Biochemist: A phenylalanine sits among methionines and charged side chains on a mostly helical patch of our target, a DNA-binding MarR family transcriptional regulator from Alphaproteobacteria. We have a 72-residue minibinder for that patch.

The target sequence is: MSETGALPWDNPRFRNWIALVRAEKAVVRALTRELAALDLKIGQLDVMMNIFRHPGMSQHEVARKLLVGRSNITMLVPQLETQGLVRREGDPKDKRIIRLYLTDTGTQKLMEALKVYTQLLDKVMAQSTPAQCDALGDQMRRIEQMLDTGED

The starting binder is: SERERSLRKLKAYLETMLEVFPQLEPDEQEDFARGSIRWARRQLKKRGNDPEVKKAVDEFVAKMRALVAASQ

Predicted starting complex, target first:
């Protein structure tokens, strides 16, 4: 912990940013606890949702879209396979490419996890008006756009 | 019966898909709807196009398409 102006929390402009960071971490902790009852990790949910929306997505493509970090993919996919939630297939044209699909059990588990997720969100957002939620979302999207390098 | 229990579980998953849809970012909604419809139709096929399953899936598809249309 430094006393210099290099530390964000010493800057008055960053006080509300610290509240955002803490709120996000609190949500992640709560979701982690809820998913544990389903024998799932947050990273596994992230992978499953990507595959659900885009069946046959390559393992590299999924890694690029993960919210929890790309380095986790090499651990997460084998775990999901062992649980019978995901299956791997080699691409017919290039067997070095691994295509990912949800099993029917995987889709069912995903829906169970998404129900937990939406129930948590309803609870967390119960005190916020739609206008407050929209304003927050608008600001977060603006930050994302401003900082998006476009490297894809 | 097992058939009735299986149908109730399927309906519950379809309802979850409808509940999740409005919670998603706009750029994710169409892909989610498409995946949901694809899965629902596969469940119907796996159950031999059972008329009660077909009714549930057809109603779900109509509701999901209405949600997609309203979001645009």
């Amino acid at each position: 912990m430094s006393e210099t102006g290099a530390l964000p929390w010493d800057n008055p402009r960053f006080r509300n940013w610290i509240a955002l960071v803490r709120a996000e971490k609190a949500v992640v902790r709560a979701l982690t606890r809820e998913l544990a009852a389903l024998d799932l990790k947050i990273g596994q949910l992230d992978v499953m949702m990507n595959i659900f929306r885009h069946p046959g997505m390559s393992q590299h493509e999924v890694a690029r879209k993960l919210l929890v970090g790309r380095s986790n993919i090499t651990m997460l996919v084998p775990q999901l396979e062992t649980q019978g939630l995901v299956r791997r297939e080699g691409d017919p044209k290039d067997k070095r490419i691994i295509r990912l699909y949800l099993t029917d059990t995987g889709t069912q588990k995903l829906m169970e996890a998404l129900k937990v997720y939406t129930q948590l969100l309803d609870k967390v957002m119960a005190q916020s008006t739609p206008a407050q939620c929209d304003a927050l979302g608008d600001q977060m999207r603006r930050i994302e756009q401003m900082l998006d390098t476009g490297e894809d | 019966s097992e058939r009735e229990r299986s149908l109730r579980k399927l309906k519950a998953y379809l309802e979850t898909m409808l509940e999740v849809f409005p919670q998603l970012e706009p750029d994710e909604q169409e892909d989610f709807a498409r995946g949901s419809i694809r899965w629902a139709r596969r469940q119907l096929k796996k159950r031999g196009n059972d008329p009660e399953v077909k009714k549930a899936v057809d109603e779900f598809v109509a509701k999901m398409r209405a949600l997609v249309a309203a979001s645009q």

Structural biologist: That is the target's Phe52, and the binder faces the patch with its first two helices. The structures here are computed, so every effect on binding is a prediction too, with nothing measured. Each edit goes into the template, meaning the best binder design so far.

Biochemist: What does Met17Leu do in the binder's first helix?

Structural biologist: It is expected to help, and this design becomes the template. Methionine lies against the target's Phe52 and Met111, while leucine keeps only Met111. Nearby, the binder's Tyr13 gains a hydrogen bond to target Gln108, and its Thr16 shifts from target Met111 to Leu114. The shorter, less flexible side chain may let the helix settle more favorably.

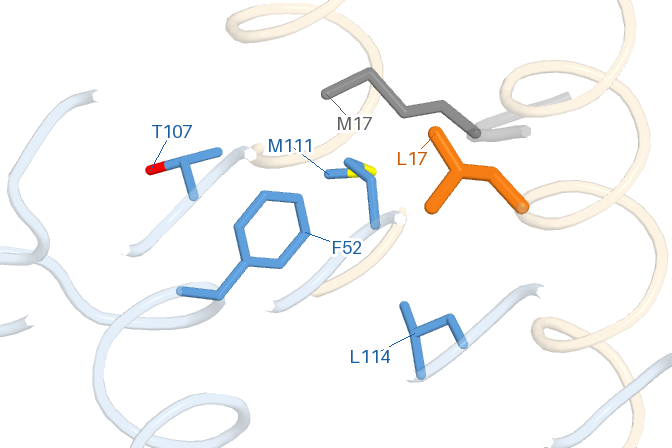
Met17Leu, with the old side chain gray, the new one orange, and target Phe52, Thr107, Met111 and Leu114 blue. Throughout, dashed lines are the polar contacts of just the one model drawn; some don't hold up in repeat predictions, and the text doesn't count them.

Biochemist: And Gln23Val, further along that helix?

Structural biologist: No real change is expected, so the template stays. Glutamine forms a hydrogen bond with the target's Tyr117, and valine rests against the same residue. A nonpolar contact apparently stands in for the polar one.

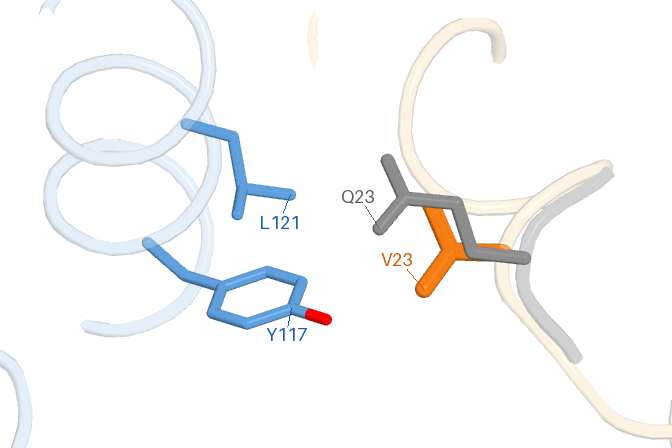
Gln23Val beside target Tyr117 and Leu121.

Biochemist: How does Arg38Asp fare in the second helix?

Structural biologist: That edit is expected to hurt. Arginine reaches the backbone of target Phe52 with a hydrogen bond and leans on Pro55. Aspartate makes no lasting contact, probably because it is much shorter and cannot donate such a bond.

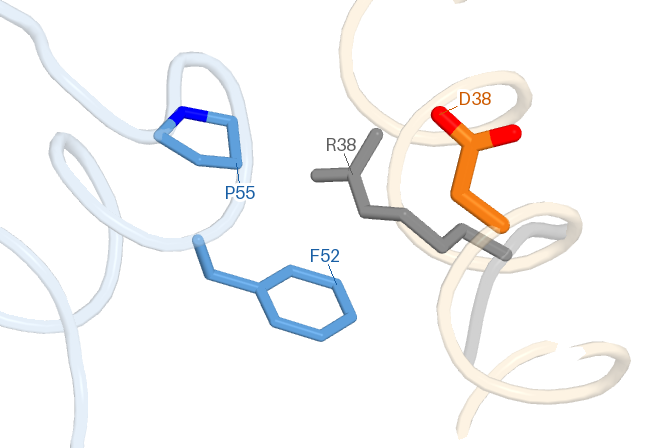
Arg38Asp near target Phe52 and Pro55.

Biochemist: What about Ser36Asn, on the same helix?

Structural biologist: It is expected to hurt badly. Serine only grazes the target's Phe52, and with asparagine the binder cannot be placed reliably. Crowding is a possible cause, but there are no trustworthy new contacts to confirm it.

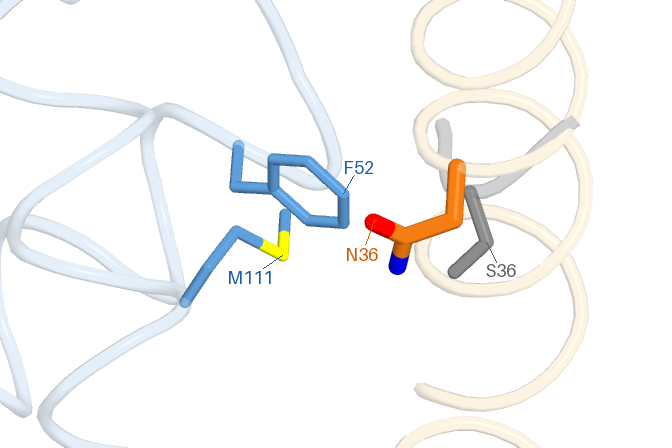
Ser36Asn laid onto the earlier design's pose, with target Phe52 and Met111.

Biochemist: And Phe32Leu, one turn earlier?

Structural biologist: Leucine is expected to hurt. The phenylalanine ring spans the target's Met49, Phe52 and Arg53, whereas leucine reaches only the latter two. It is still hydrophobic, but seems too small to cover the whole surface.

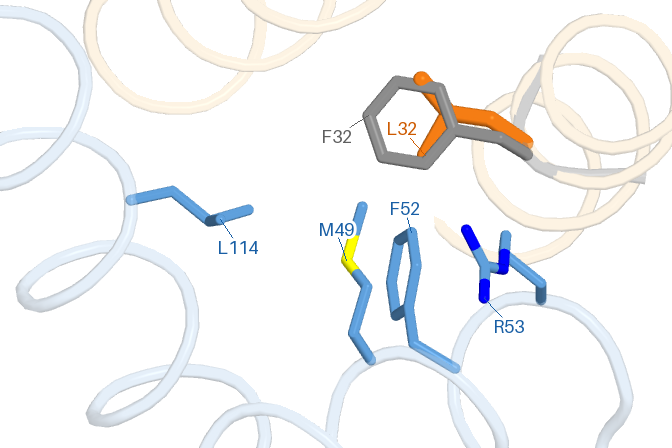
Phe32Leu among target Met49, Phe52, Arg53 and Leu114.

Biochemist: What happens with Ser36Tyr?

Structural biologist: This is expected to hurt a great deal. Serine's faint contact with target Phe52 again gives way to a complex with no dependable arrangement. Two quite different, larger side chains now suggest that space here is tight.

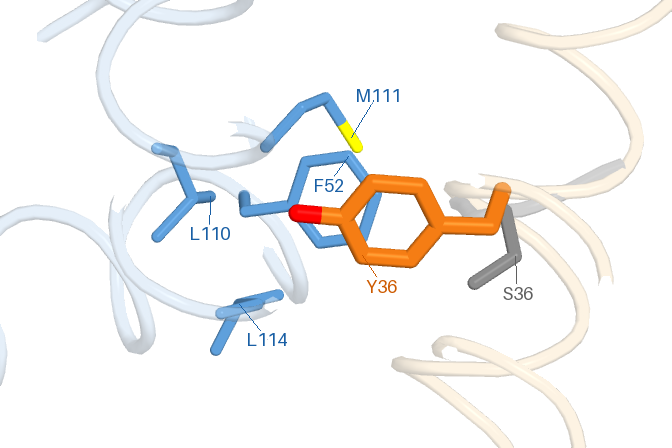
Ser36Tyr laid onto the earlier design's pose, with target Phe52, Leu110, Met111 and Leu114.

Biochemist: And next door, Gly35Tyr?

Structural biologist: It is expected to hurt severely. Glycine hardly meets the target's Phe52, while tyrosine lies across Arg53, His54 and Pro55. On the other helix, however, binder Tyr13 and Gln23 lose their hydrogen bonds to target Gln108 and Tyr117. The bulky ring may win its local contacts by shifting the rest of the binder.

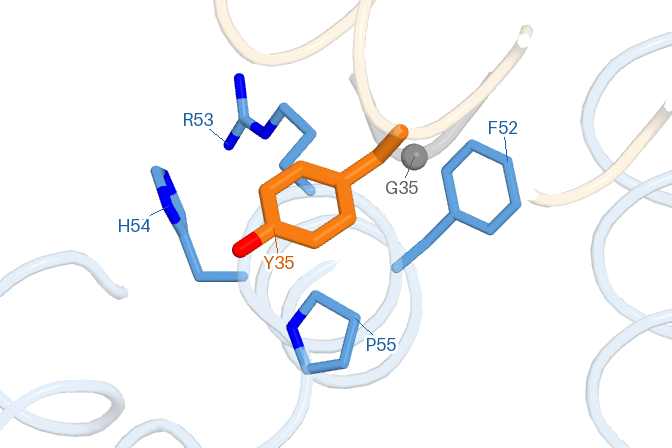
Gly35Tyr with target Phe52, Arg53, His54 and Pro55.

Biochemist: Back on the first helix, what does Gln23Phe do?

Structural biologist: Phenylalanine is expected to hurt there. The hydrogen bond to target Tyr117 disappears, and the ring meets Leu121 instead. Since valine stays in touch with Tyr117 and is tolerated, that partner may matter more than the kind of contact.

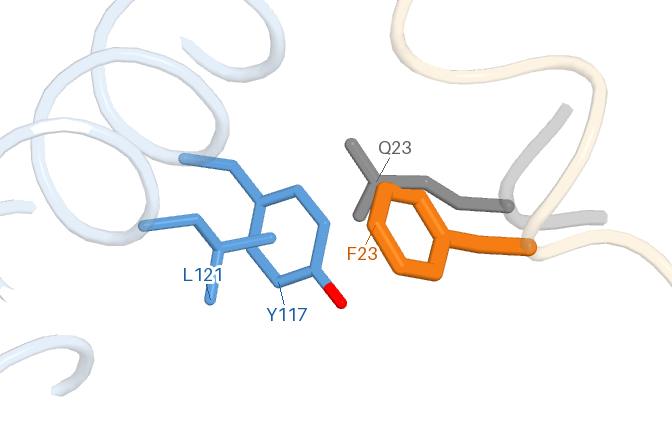
Gln23Phe beside target Tyr117 and Leu121.

Biochemist: What of Leu24Val, in the loop between the helices?

Structural biologist: The prediction is essentially unchanged, and the template keeps leucine. It only brushes the target's Met49, and valine has no consistent partner, so there seems little to lose.

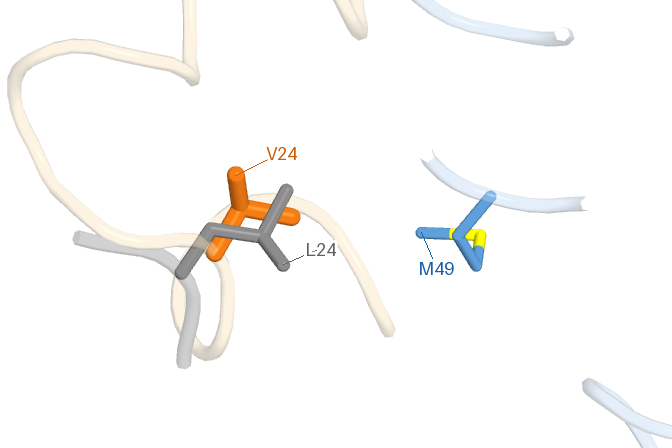
Leu24Val near target Met49.

Biochemist: And Arg42Lys, in the second helix?

Structural biologist: It is expected to be neutral, and is not carried forward. Both side chains form a salt bridge with the target's Asp104, so either positive group appears to serve.

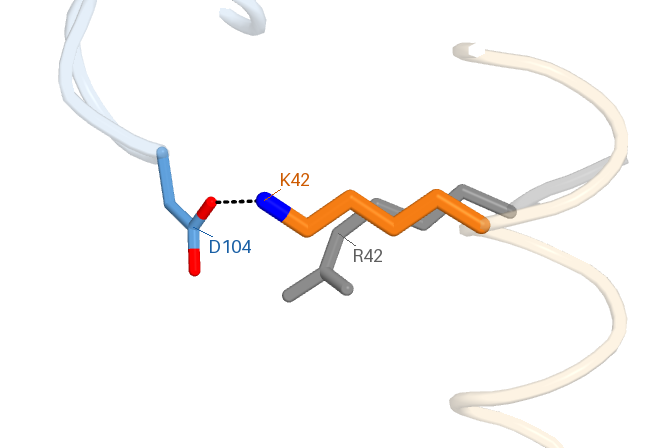
Arg42Lys with target Asp104.

Biochemist: How about Ser36Ala?

Structural biologist: Alanine is expected neither to help nor to hurt, so serine stays. Each just skims target Phe52. Taken with asparagine and tyrosine, this suggests that small size matters here and the hydroxyl is dispensable.

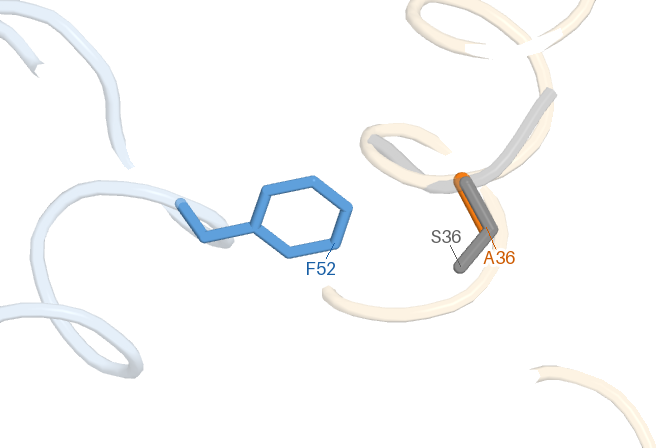
Ser36Ala beside target Phe52.

Biochemist: What does Lys46Arg do, further down that helix?

Structural biologist: It is expected to hurt. Lysine and arginine both make a salt bridge to target Asp104, so the local contact does not explain the result. Binder Gln23 and Arg38 do lose their hydrogen bonds to the target, which could reflect a shift in how the binder sits.

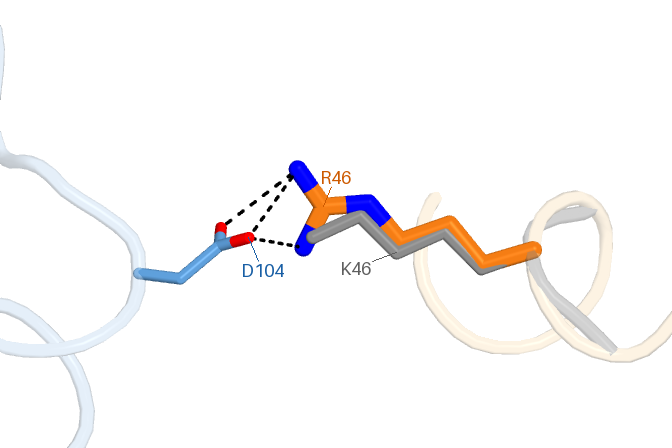
Lys46Arg with target Asp104, the old binder laid onto the new pose.

Biochemist: And Glu19Asn, in the first helix?

Structural biologist: Predicted binding stays about level, and the template is unchanged. Glutamate sits close to the target's Asp122, another negative charge, while asparagine lightly touches Thr118. Removing that pairing brings no evident gain, so any repulsion may be weak.

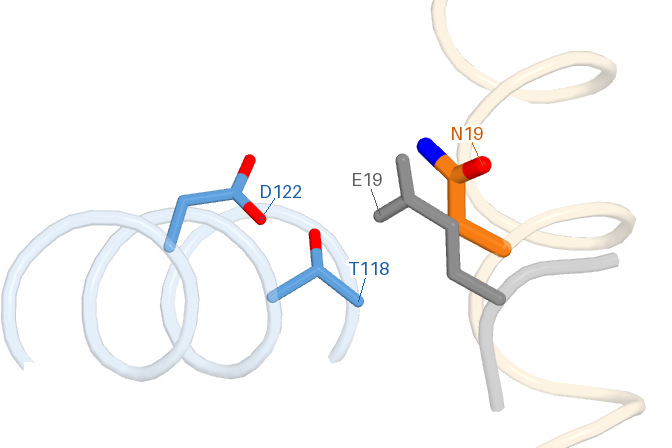
Glu19Asn near target Thr118 and Asp122.

Biochemist: What about Ala12Trp, earlier in that helix?

Structural biologist: Tryptophan is expected to hurt. Alanine scarcely reaches target Lys115, whereas the large ring covers Met111, Glu112 and Lys115. The binder's neighboring Tyr13 loses its hold on target Gln108 and Glu112, so the new contacts may displace more useful ones.

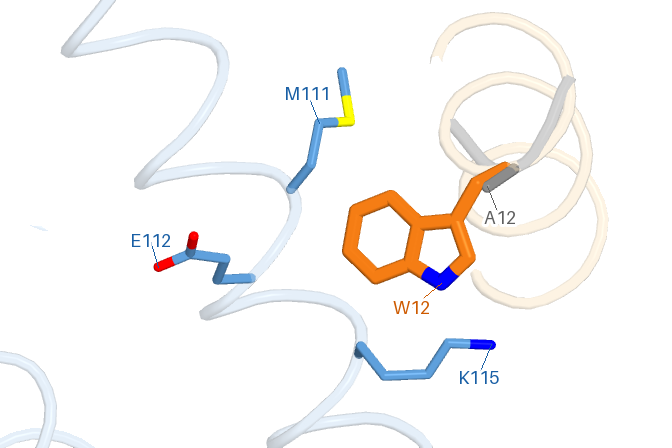
Ala12Trp with target Met111, Glu112 and Lys115, the old binder laid onto the new pose.

Biochemist: How does Gly35Ala fare?

Structural biologist: It is expected to help, and joins Met17Leu in the template. Glycine's marginal touch on target Phe52 becomes proper packing, although binder Arg38 loses its hydrogen bond to that residue's backbone. The methyl group plausibly fills a small gap without tyrosine's bulk, and alanine also generally favors a helix more than glycine does.

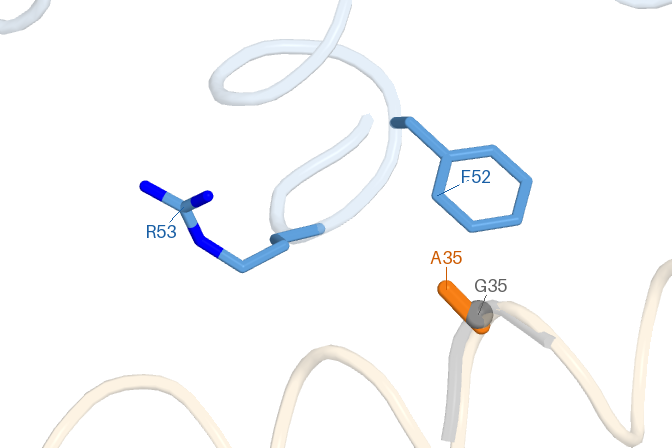
Gly35Ala beside target Phe52 and Arg53.

Biochemist: And Trp39Phe, a turn further on?

Structural biologist: No appreciable difference is expected, so tryptophan remains. Either ring sits against the target's Phe52, Thr107 and Met111, which suggests the smaller aromatic covers enough of this surface.

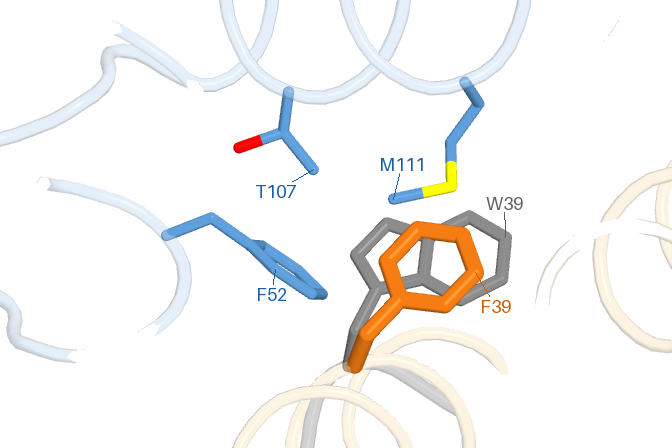
Trp39Phe among target Phe52, Thr107 and Met111.

Biochemist: What does Ala35Asp do?

Structural biologist: It comes out about even in the prediction, and the template keeps alanine. Packing against target Phe52 is exchanged for contact and a salt bridge with Arg53. Aspartate is still fairly compact, and the charge pair may repay what is lost.

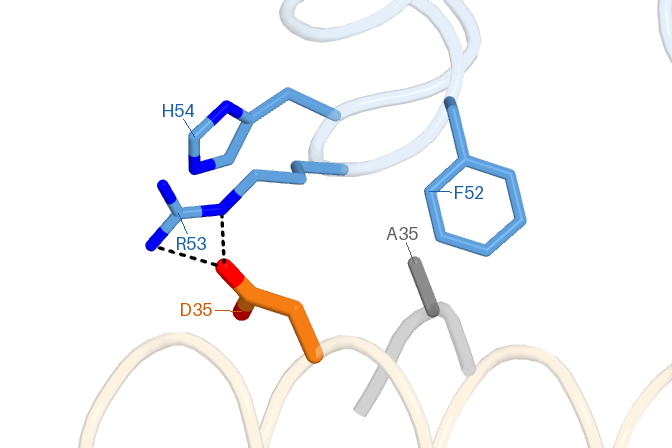
Ala35Asp with target Phe52, Arg53 and His54.

Biochemist: And Phe32Asp?

Structural biologist: Here aspartate is expected to hurt. It too forms a salt bridge with target Arg53, but gives up Met49 and Phe52, and the binder's Glu28 loses its own bridge to Arg53. The design seems to sacrifice hydrophobic contact merely to swap one acidic partner for another.

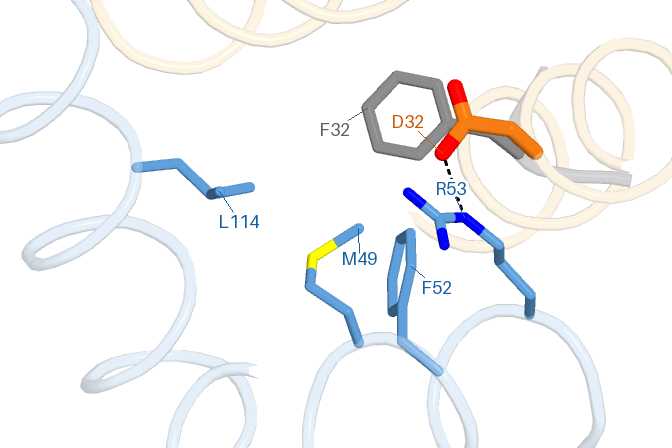
Phe32Asp among target Met49, Phe52, Arg53 and Leu114.

Biochemist: What about Phe32Ile?

Structural biologist: The edit is expected to hurt. Like leucine, isoleucine keeps the target's Phe52 and Arg53 but misses Met49. All three replacements lose that methionine, which points to the ring's reach as its likely advantage.

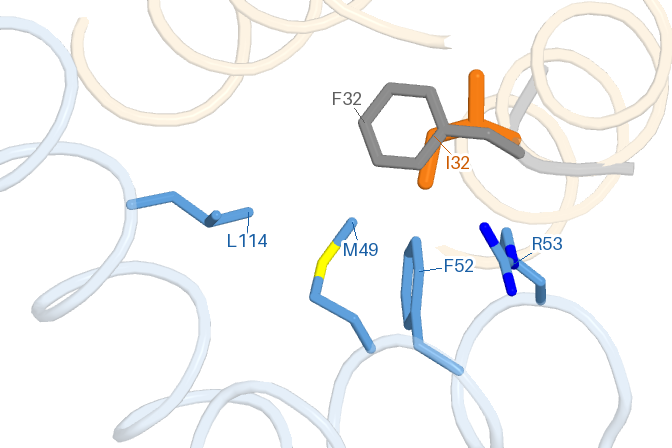
Phe32Ile among target Met49, Phe52, Arg53 and Leu114.

Biochemist: Which design comes out best overall?

Structural biologist: Met17Leu+Gly35Ala, which is predicted to be far better than the starting binder, with a confidently modeled interface.

Its sequence is: SERERSLRKLKAYLETLLEVFPQLEPDEQEDFARASIRWARRQLKKRGNDPEVKKAVDEFVAKMRALVAASQ

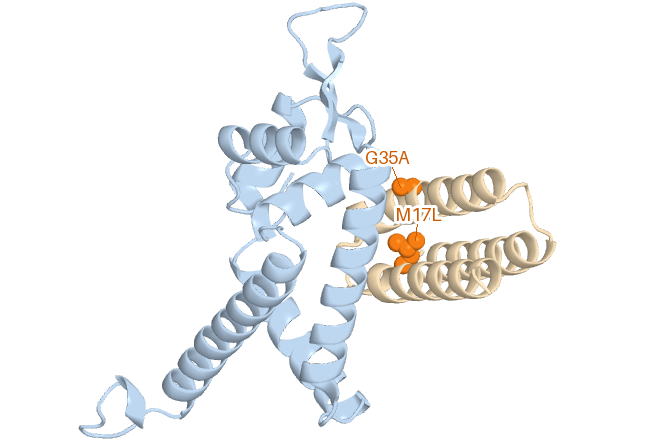
The whole final complex, with the target pale blue, the binder pale orange and the side chains from Met17Leu+Gly35Ala as orange spheres.

Biochemist: So what does this target want from a binder?

Structural biologist: The predictions favor a closely fitted hydrophobic center. On the binder's second helix, that means Phe32 spanning target Met49, Phe52 and Arg53, and an aromatic ring at 39 over Phe52, Thr107 and Met111. Between them, position 35 does best with a compact side chain, alanine or aspartate, and 36 with serine or alanine. On the first helix, leucine is preferred to methionine at 17, against target Met111, while binder Thr16 and Val20 cover target Leu114.

Polar contacts surround that center. Binder Tyr13, Gln23 and Asp31 form hydrogen bonds with target Gln108, Tyr117 and His54, respectively, and binder Glu28 and Lys46 pair with target Arg53 and Asp104. The predictions argue against large rings at binder positions 12, 23 and 35, enlarging 36, giving up the ring at 32, aspartate at 38 and arginine at 46. Extra contact appears worthwhile only when the rest of the interface can accommodate it.